Side-chain swaps in a minibinder against a head-to-tail connector complex protein

The target is a head-to-tail connector complex protein from Caudoviricetes.

Target sequence: MEQSILRSIKKMCNIDPSLTVFDDVILMHTNAVFSDLEQLGVGPVGGYMIEDDAPTWGDFLGDDPRWSSVKSYVYFRVRLMFDPPQTQYLVASFDEQVKKMEWRLNVTREGDSWIDPSLPAA

Starting binder sequence: SERRRRFRREFRRLYRELVEIMEKVLAEPKDREEKREIIREYEEFARSRKRLRKTARSERSKELVKELAEESADAEPMLLRIYKELNQ

All structures and binding changes described here are computed predictions, not laboratory measurements.

Trial 1. The effect of p.Pro77Val + p.Lys84Asn is reduced predicted target engagement relative to the parent sequence, meaning the best design so far. On binder helix 3, Pro77 originally rests against target Phe82 and Pro84, while binder Lys84 hydrogen-bonds to the target's Cys13 backbone, touches Asn14 and forms a salt bridge with Asp83. Asparagine is shorter and uncharged, but the variant cannot be placed reliably, so the cause is uncertain. Neither swap is kept.

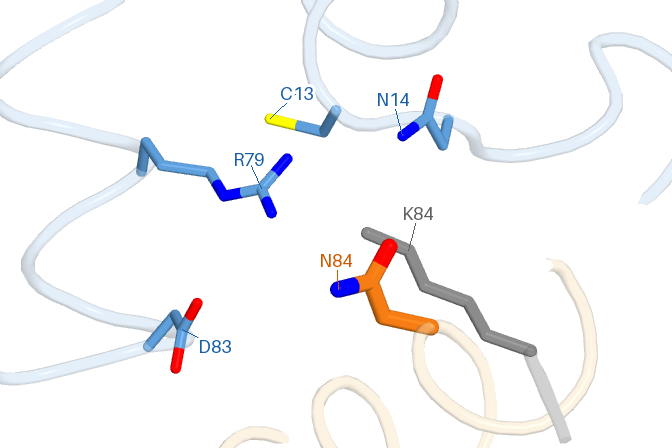
Close-up of p.Lys84Asn, with the old side chain gray, the new one orange and target Cys13, Asn14, Arg79 and Asp83 blue. Throughout, dashed lines are the polar contacts of just the one model drawn; the text goes by what most predictions agree on, which may be fewer bonds.

Trial 2. For p.Ala46Met + p.Lys84Val, predicted binding deteriorates. Ala46, on binder helix 2, sits against target Val21 in the parent sequence. Methionine may crowd that spot, and valine cannot reproduce the lysine's salt bridge, though no dependable structure supports either explanation. Both swaps are dropped.

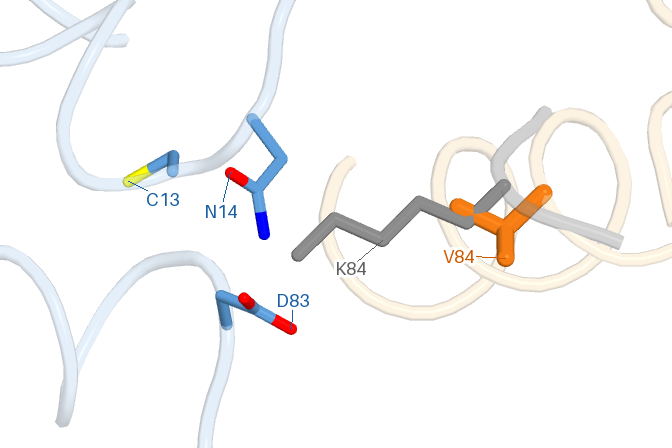
The p.Lys84Val swap, laid onto the parent sequence's pose, beside target Cys13, Asn14 and Asp83.

Trial 3. The consequence of p.Pro77Leu + p.Lys84Arg is weakened binding in the prediction. Arginine retains the positive charge that faces target Asp83, while leucine replaces a compact ring beside target Phe82 and Pro84. The new contacts are unresolved, and the parent sequence stands.

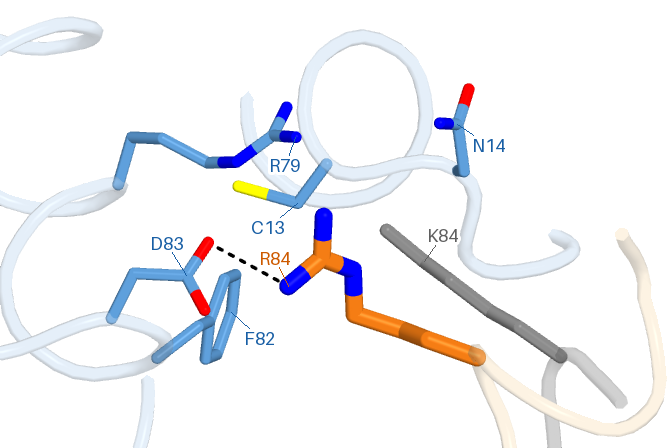
The p.Lys84Arg swap with target Cys13, Asn14, Arg79, Phe82 and Asp83.

Trial 4. Variant p.Ala69Trp + p.Glu76Gln roughly matches the parent sequence in predicted affinity. Binder Ala69 only grazes target Val25 and Met28, whereas tryptophan lies against target Asp24. Binder Gln76 keeps glutamate's contacts with target Phe22 and Val25 but loses Phe82. The binder shifts: its Glu43 gains a hydrogen bond to the target's Thr20 backbone, while the losses include its Arg53 salt bridge to target Asp24. These changes may offset one another, and neither swap is kept.

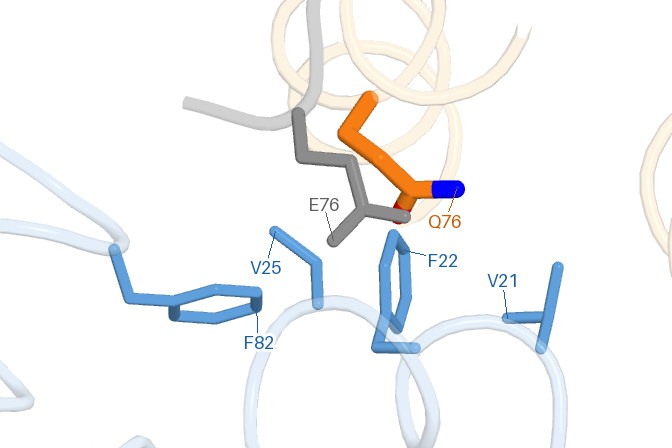
The p.Glu76Gln swap with target Val21, Phe22, Val25 and Phe82.

Trial 5. With p.Lys50Tyr, modelled target engagement is comparable to that of the parent sequence. Both side chains merely brush target Asp24. Binder Arg49 and Arg53 gain hydrogen bonds to the target backbone, while binder Pro77, Leu79 and Tyr83 lose contacts, suggesting a redistribution without net benefit. Lysine stays.

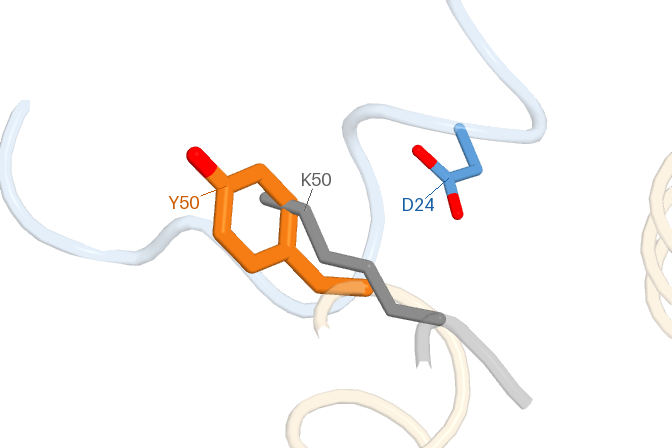
The p.Lys50Tyr swap beside target Asp24.

Trial 6. For p.Arg9Glu + p.Pro77Leu, computed binding deteriorates. Arg9, on binder helix 1, has no consistent contact with the target, whereas binder Pro77 meets target Phe82 and Pro84. This makes the proline swap the likelier cause, but the variant's placement is uncertain and the pair cannot separate the two. Neither is retained.

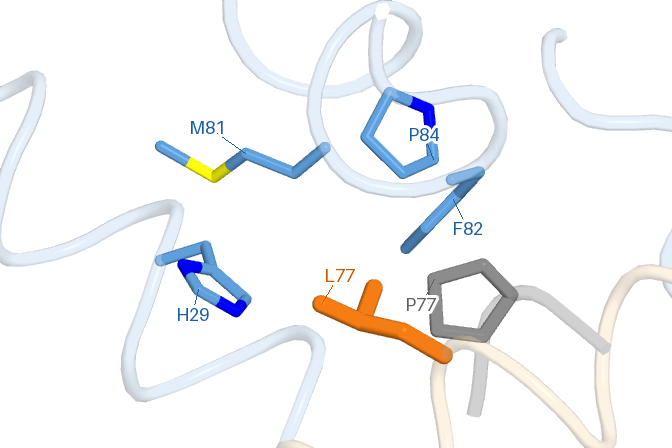
The p.Pro77Leu swap with target His29, Met81, Phe82 and Pro84.

Trial 7. The predicted consequence of p.Lys66Leu + p.Lys84Arg is strengthened binding. Binder Lys66 has no stable partner, but leucine settles against target Met28, a plausible hydrophobic match. Binder Arg84 preserves the hydrogen bond to the target's Cys13 backbone and the Asp83 salt bridge, though not the Asn14 contact. Binder Arg53 gains a hydrogen bond to the backbone of target Glu51, and binder Tyr83 loses its bond to target Asp16. Neither swap can be credited alone, and both enter the parent sequence.

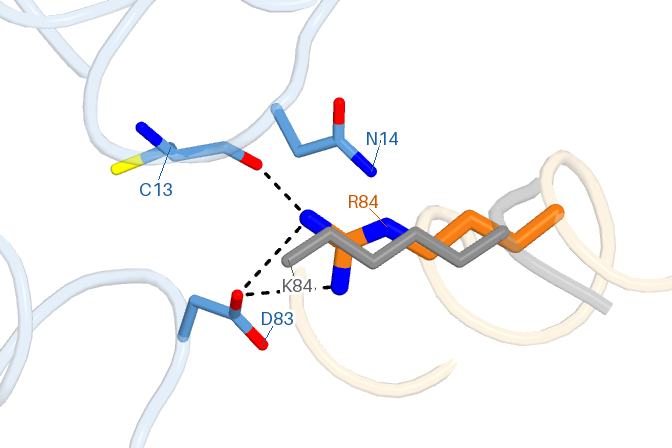
The p.Lys84Arg swap with target Cys13, Asn14 and Asp83.

Trial 8. Variant p.Pro77Leu has greatly decreased predicted affinity. Binder Pro77 lies against target Pro84, and with leucine there is no longer a trustworthy binding arrangement. Proline's compact shape, or its influence on the local bend of helix 3, may be needed here, which would also fit the earlier pairs containing valine or leucine. Proline is retained.

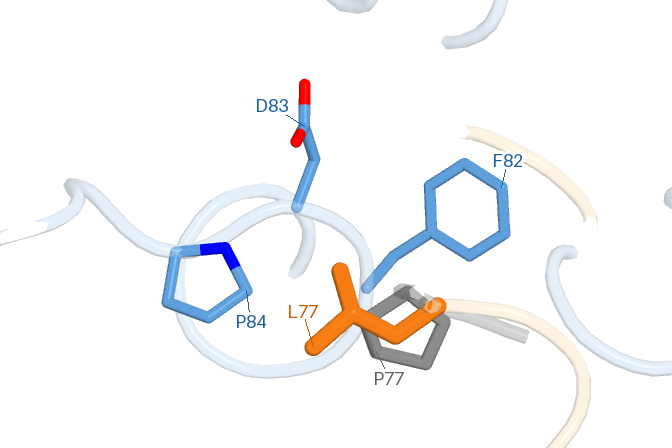
The p.Pro77Leu swap with target Phe82, Asp83 and Pro84.

Trial 9. The effect of p.Arg81Lys is reduced target engagement in the prediction. Binder Arg81 just reaches target Gln86, while the shorter lysine makes no lasting contact. The charge is unchanged, and so faint a contact does not readily explain the decline. The swap is discarded.

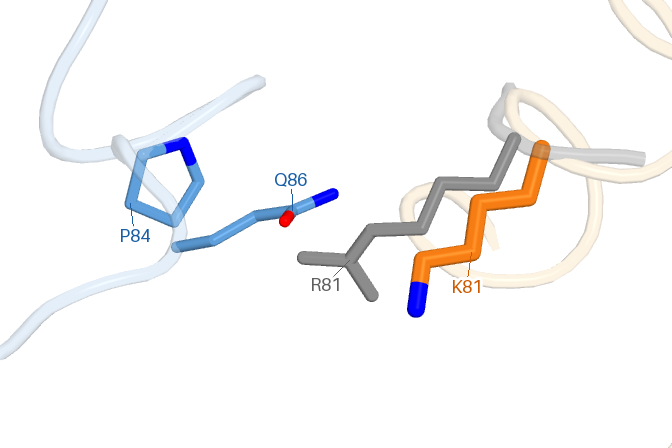
The p.Arg81Lys swap with target Pro84 and Gln86.

Trial 10. For p.Ala46Leu, predicted binding deteriorates sharply. Alanine's methyl group fits against target Val21, and the leucine variant cannot be positioned with confidence. Together with the earlier pair containing methionine, this suggests a close approach with little room for a larger side chain, even a hydrophobic one. Alanine stays.

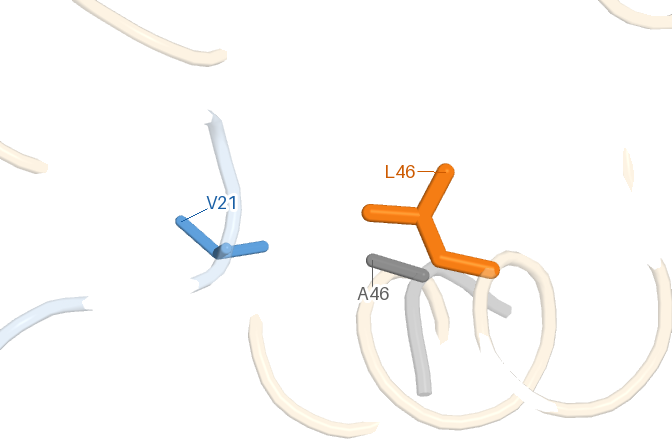
The p.Ala46Leu swap beside target Val21.

Trial 11. The consequence of p.Lys50Tyr, now in the binder carrying Leu66 and Arg84, is weakened predicted binding. Lysine and tyrosine again only skim target Asp24, so the contacts do not explain the result. A swap that is neutral in one background, as in trial 5, can be costly in another. It is not kept.

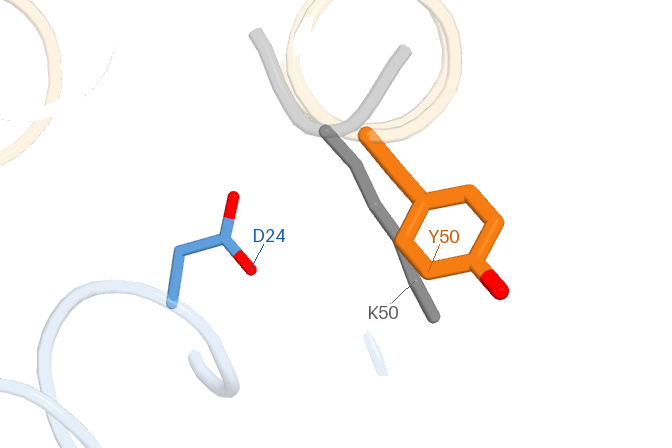
The p.Lys50Tyr swap with target Asp24.

Trial 12. Variant p.Glu76Ser approximately matches the parent sequence in computed affinity. Serine still touches target Phe22 and Phe82 but gives up Val25, while binder Ala69 gains contact with target Met28. Neither glutamate's charge nor its length appears essential here. With no clear gain, the binder keeps Glu76.

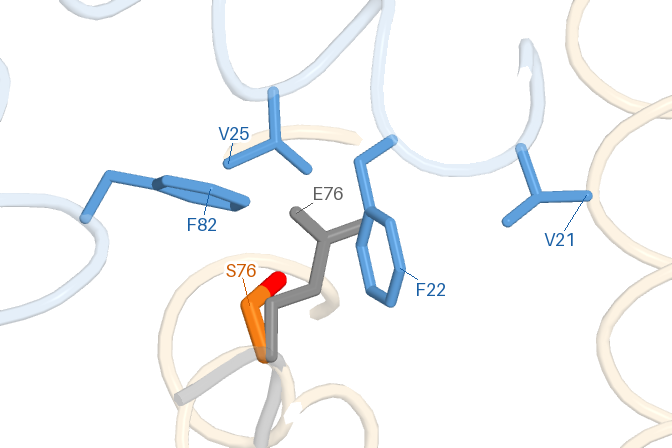
The p.Glu76Ser swap with target Val21, Phe22, Val25 and Phe82.

Trial 13. The effect of p.Ile39Phe is improved predicted target engagement. Ile39, on binder helix 2, makes no persistent contact, whereas phenylalanine reaches target Leu19, Val21 and Phe22. Its larger ring probably covers hydrophobic surface that isoleucine leaves exposed. Binder Tyr42 loses contact with target Phe22, and binder Arg49 gains contact with target Asp24. Phe39 joins the parent sequence.

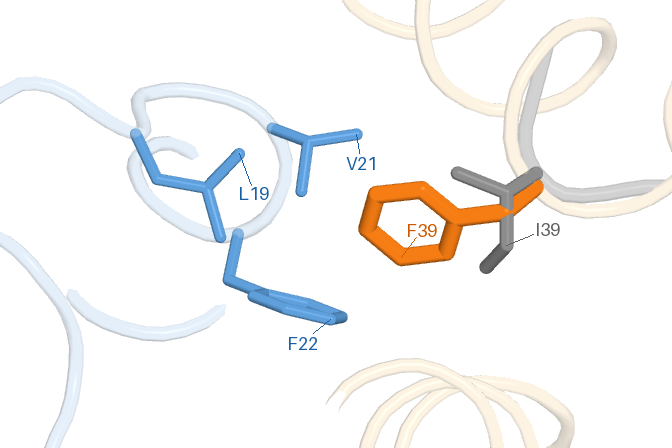
The p.Ile39Phe swap with target Leu19, Val21 and Phe22.

Trial 14. For p.Arg49Trp + p.Tyr83Asn, modelled binding deteriorates severely. Binder Arg49 hydrogen-bonds to the target's Val21 backbone and pairs with the charge of Asp24, while binder Tyr83 leans on target Leu19. The swaps remove both a positive charge and the ring at that leucine. Either loss could matter, and the new geometry is too uncertain to say which. Both swaps are dropped.

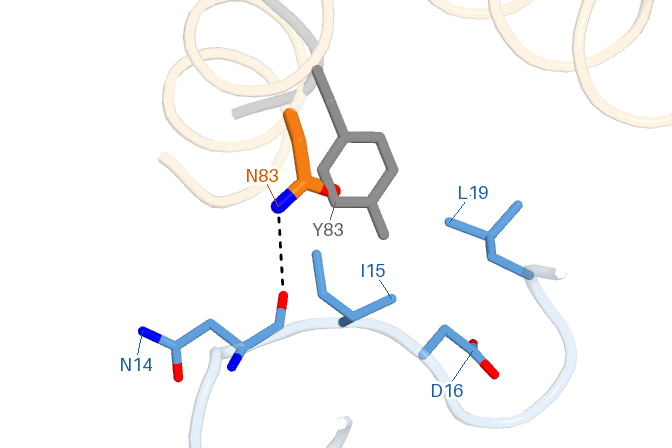
The p.Tyr83Asn swap with target Asn14, Ile15, Asp16 and Leu19.

Trial 15. The predicted consequence of p.Tyr83Met + p.Arg84Leu is greatly weakened binding. Methionine maintains the contact with target Leu19. Leucine removes a like-charge encounter with target Arg79, but also forfeits the Cys13 hydrogen bond and Asp83 salt bridge. Losing that polar anchor is a plausible cause, although the swaps are not separated and binder Phe39 and Arg49 also lose contacts. The parent sequence stands.

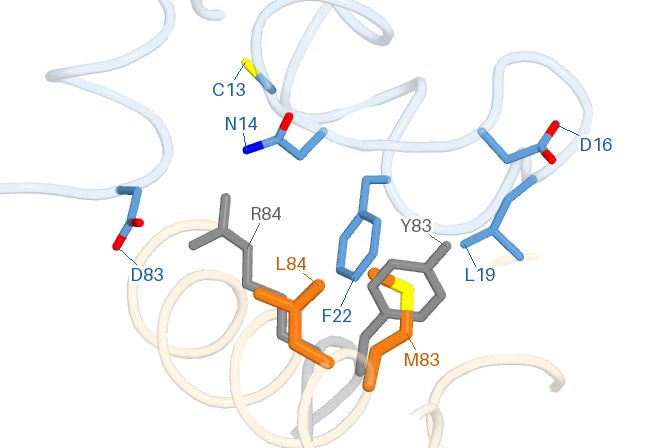
The p.Tyr83Met + p.Arg84Leu swaps with target Cys13, Asn14, Asp16, Leu19, Phe22 and Asp83.

Trial 16. Variant p.Ser72Ala has much lower predicted affinity than the parent sequence. Both residues make only glancing contact with target Val25, which does not explain so large a change. Elsewhere, binder Tyr42 regains target Phe22, but binder Arg49 loses its hydrogen bond to target Val21, and binder Arg49 and Arg53 stop packing against target Asp24. The serine may help position the helices indirectly, and it is retained.

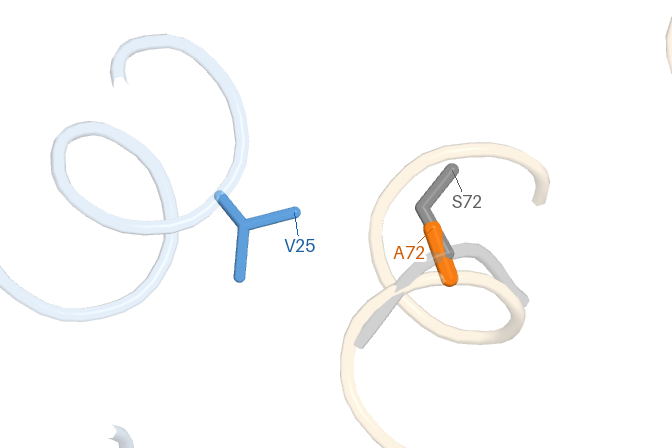
The p.Ser72Ala swap beside target Val25.

Trial 17. The effect of p.Arg53Tyr + p.Glu76Phe is strongly reduced predicted target engagement. Tyrosine loses arginine's salt bridge with target Asp24 and its hydrogen bond to the Glu51 backbone. Phenylalanine adds target Phe82 to the existing Phe22 and Val25 contacts, while binder Arg49 and Leu66 lose contacts. The added aromatic packing apparently fails to compensate and may itself disturb the fit. Neither swap is kept.

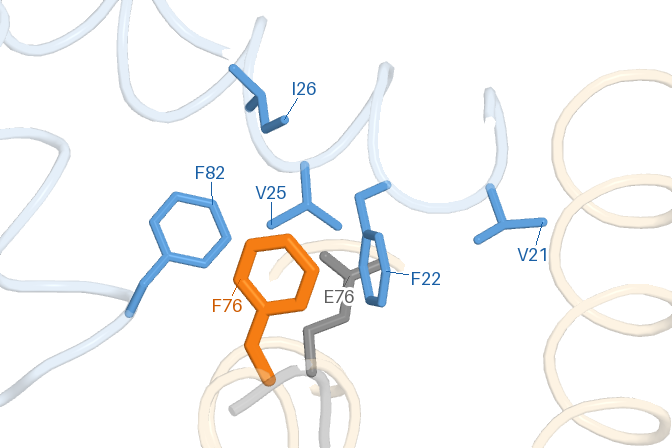
The p.Glu76Phe swap with target Val21, Phe22, Val25, Ile26 and Phe82.

Trial 18. For p.Ala69Leu, predicted binding improves. Where alanine scarcely reaches target Val25 and Met28, leucine rests on target Asp24 and Met28. Binder Lys50 gains a salt bridge to target Asp24 as binder Arg49 loses its own. Leucine seems to fill available space, whereas the bulkier tryptophan, paired with another swap in trial 4, comes with a shifted binder and no gain. Leu69 is carried forward.

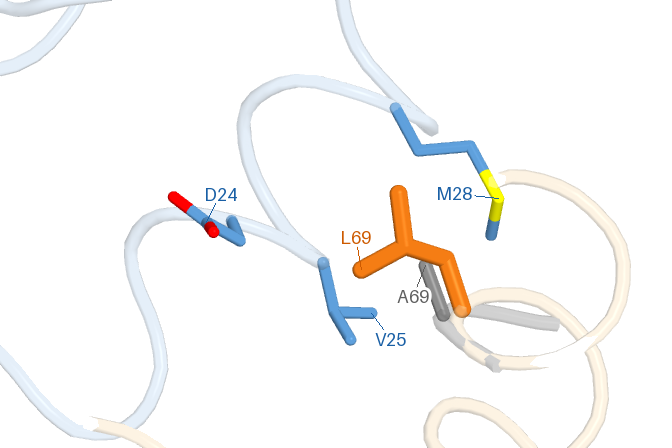
The p.Ala69Leu swap with target Asp24, Val25 and Met28.

Trial 19. The consequence of p.Thr55Ser + p.Glu76Phe is much weaker computed binding. Binder position 55 has no steady partner before or after, and phenylalanine again adds target Phe82. Binder Tyr42 gains target Phe22, binder Leu80 trades that residue for target Ile15, and the binder's Lys50 salt bridge and Arg53 hydrogen bond to target Glu51 disappear. Bulk at binder position 76 is the suspected cause, although phenylalanine is never tested alone. Both swaps are dropped.

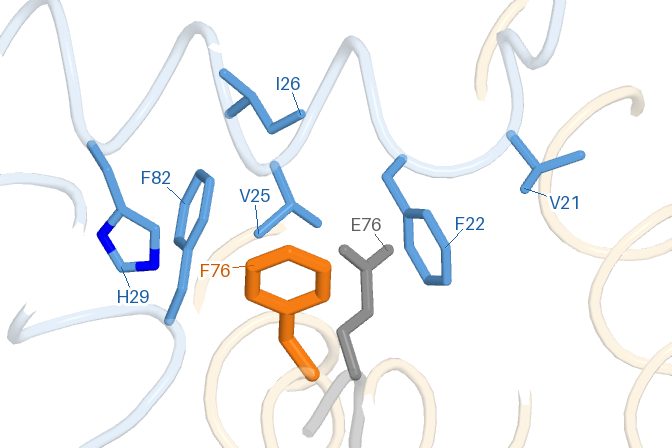
The p.Glu76Phe swap with target Val21, Phe22, Val25, Ile26, His29 and Phe82.

The best design is that of trial 18, carrying p.Ile39Phe + p.Lys66Leu + p.Ala69Leu + p.Lys84Arg. Its predicted binding is far better than that of the starting design, and its interface is modelled with confidence.

Final binder sequence: SERRRRFRREFRRLYRELVEIMEKVLAEPKDREEKREIFREYEEFARSRKRLRKTARSERSKELVLELLEESADAEPMLLRIYRELNQ

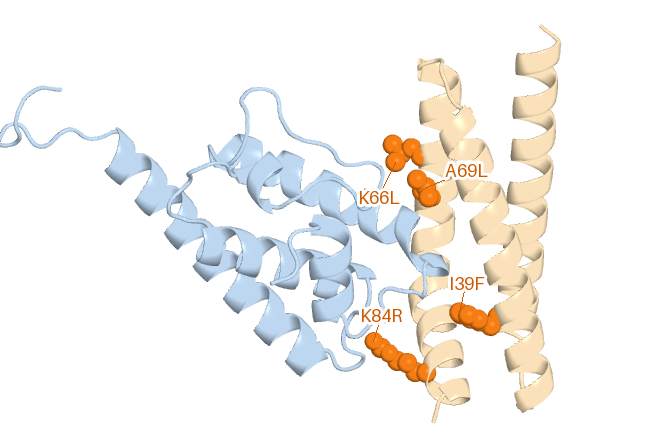
The whole final complex, with the target pale blue, the binder pale orange and side chains that differ from the start as orange spheres.

The predictions favor a binder whose helices 2 and 3 cover the target's hydrophobic surface with side chains of suitable size. An aromatic ring at binder position 39 reaches target Leu19, Val21 and Phe22. Leucines at binder positions 66 and 69 meet target Met28, although the benefit of Leu66 is seen only together with Arg84. Binder Leu79, Leu80 and Tyr83 extend the packing over target Phe22, Phe82 and Leu19.

Around this surface, the predictions favor long, positively charged side chains. Binder Arg84 links target Asp83 and the Cys13 backbone, binder Lys50 and Arg53 pair with target Asp24, and binder Arg49 and Arg53 hydrogen-bond to the target backbone. The evidence for keeping these arginines comes from their contacts and from paired swaps.

Other binder positions appear to need compact residues: Ala46, Ser72 and Pro77 are best left alone, as is Arg81 despite its faint contact. Position 76 accepts glutamate or serine. The predictions argue against added bulk at 46 or 77, tyrosine at 50, probably phenylalanine at 76, and trading the charged anchors for hydrophobic side chains.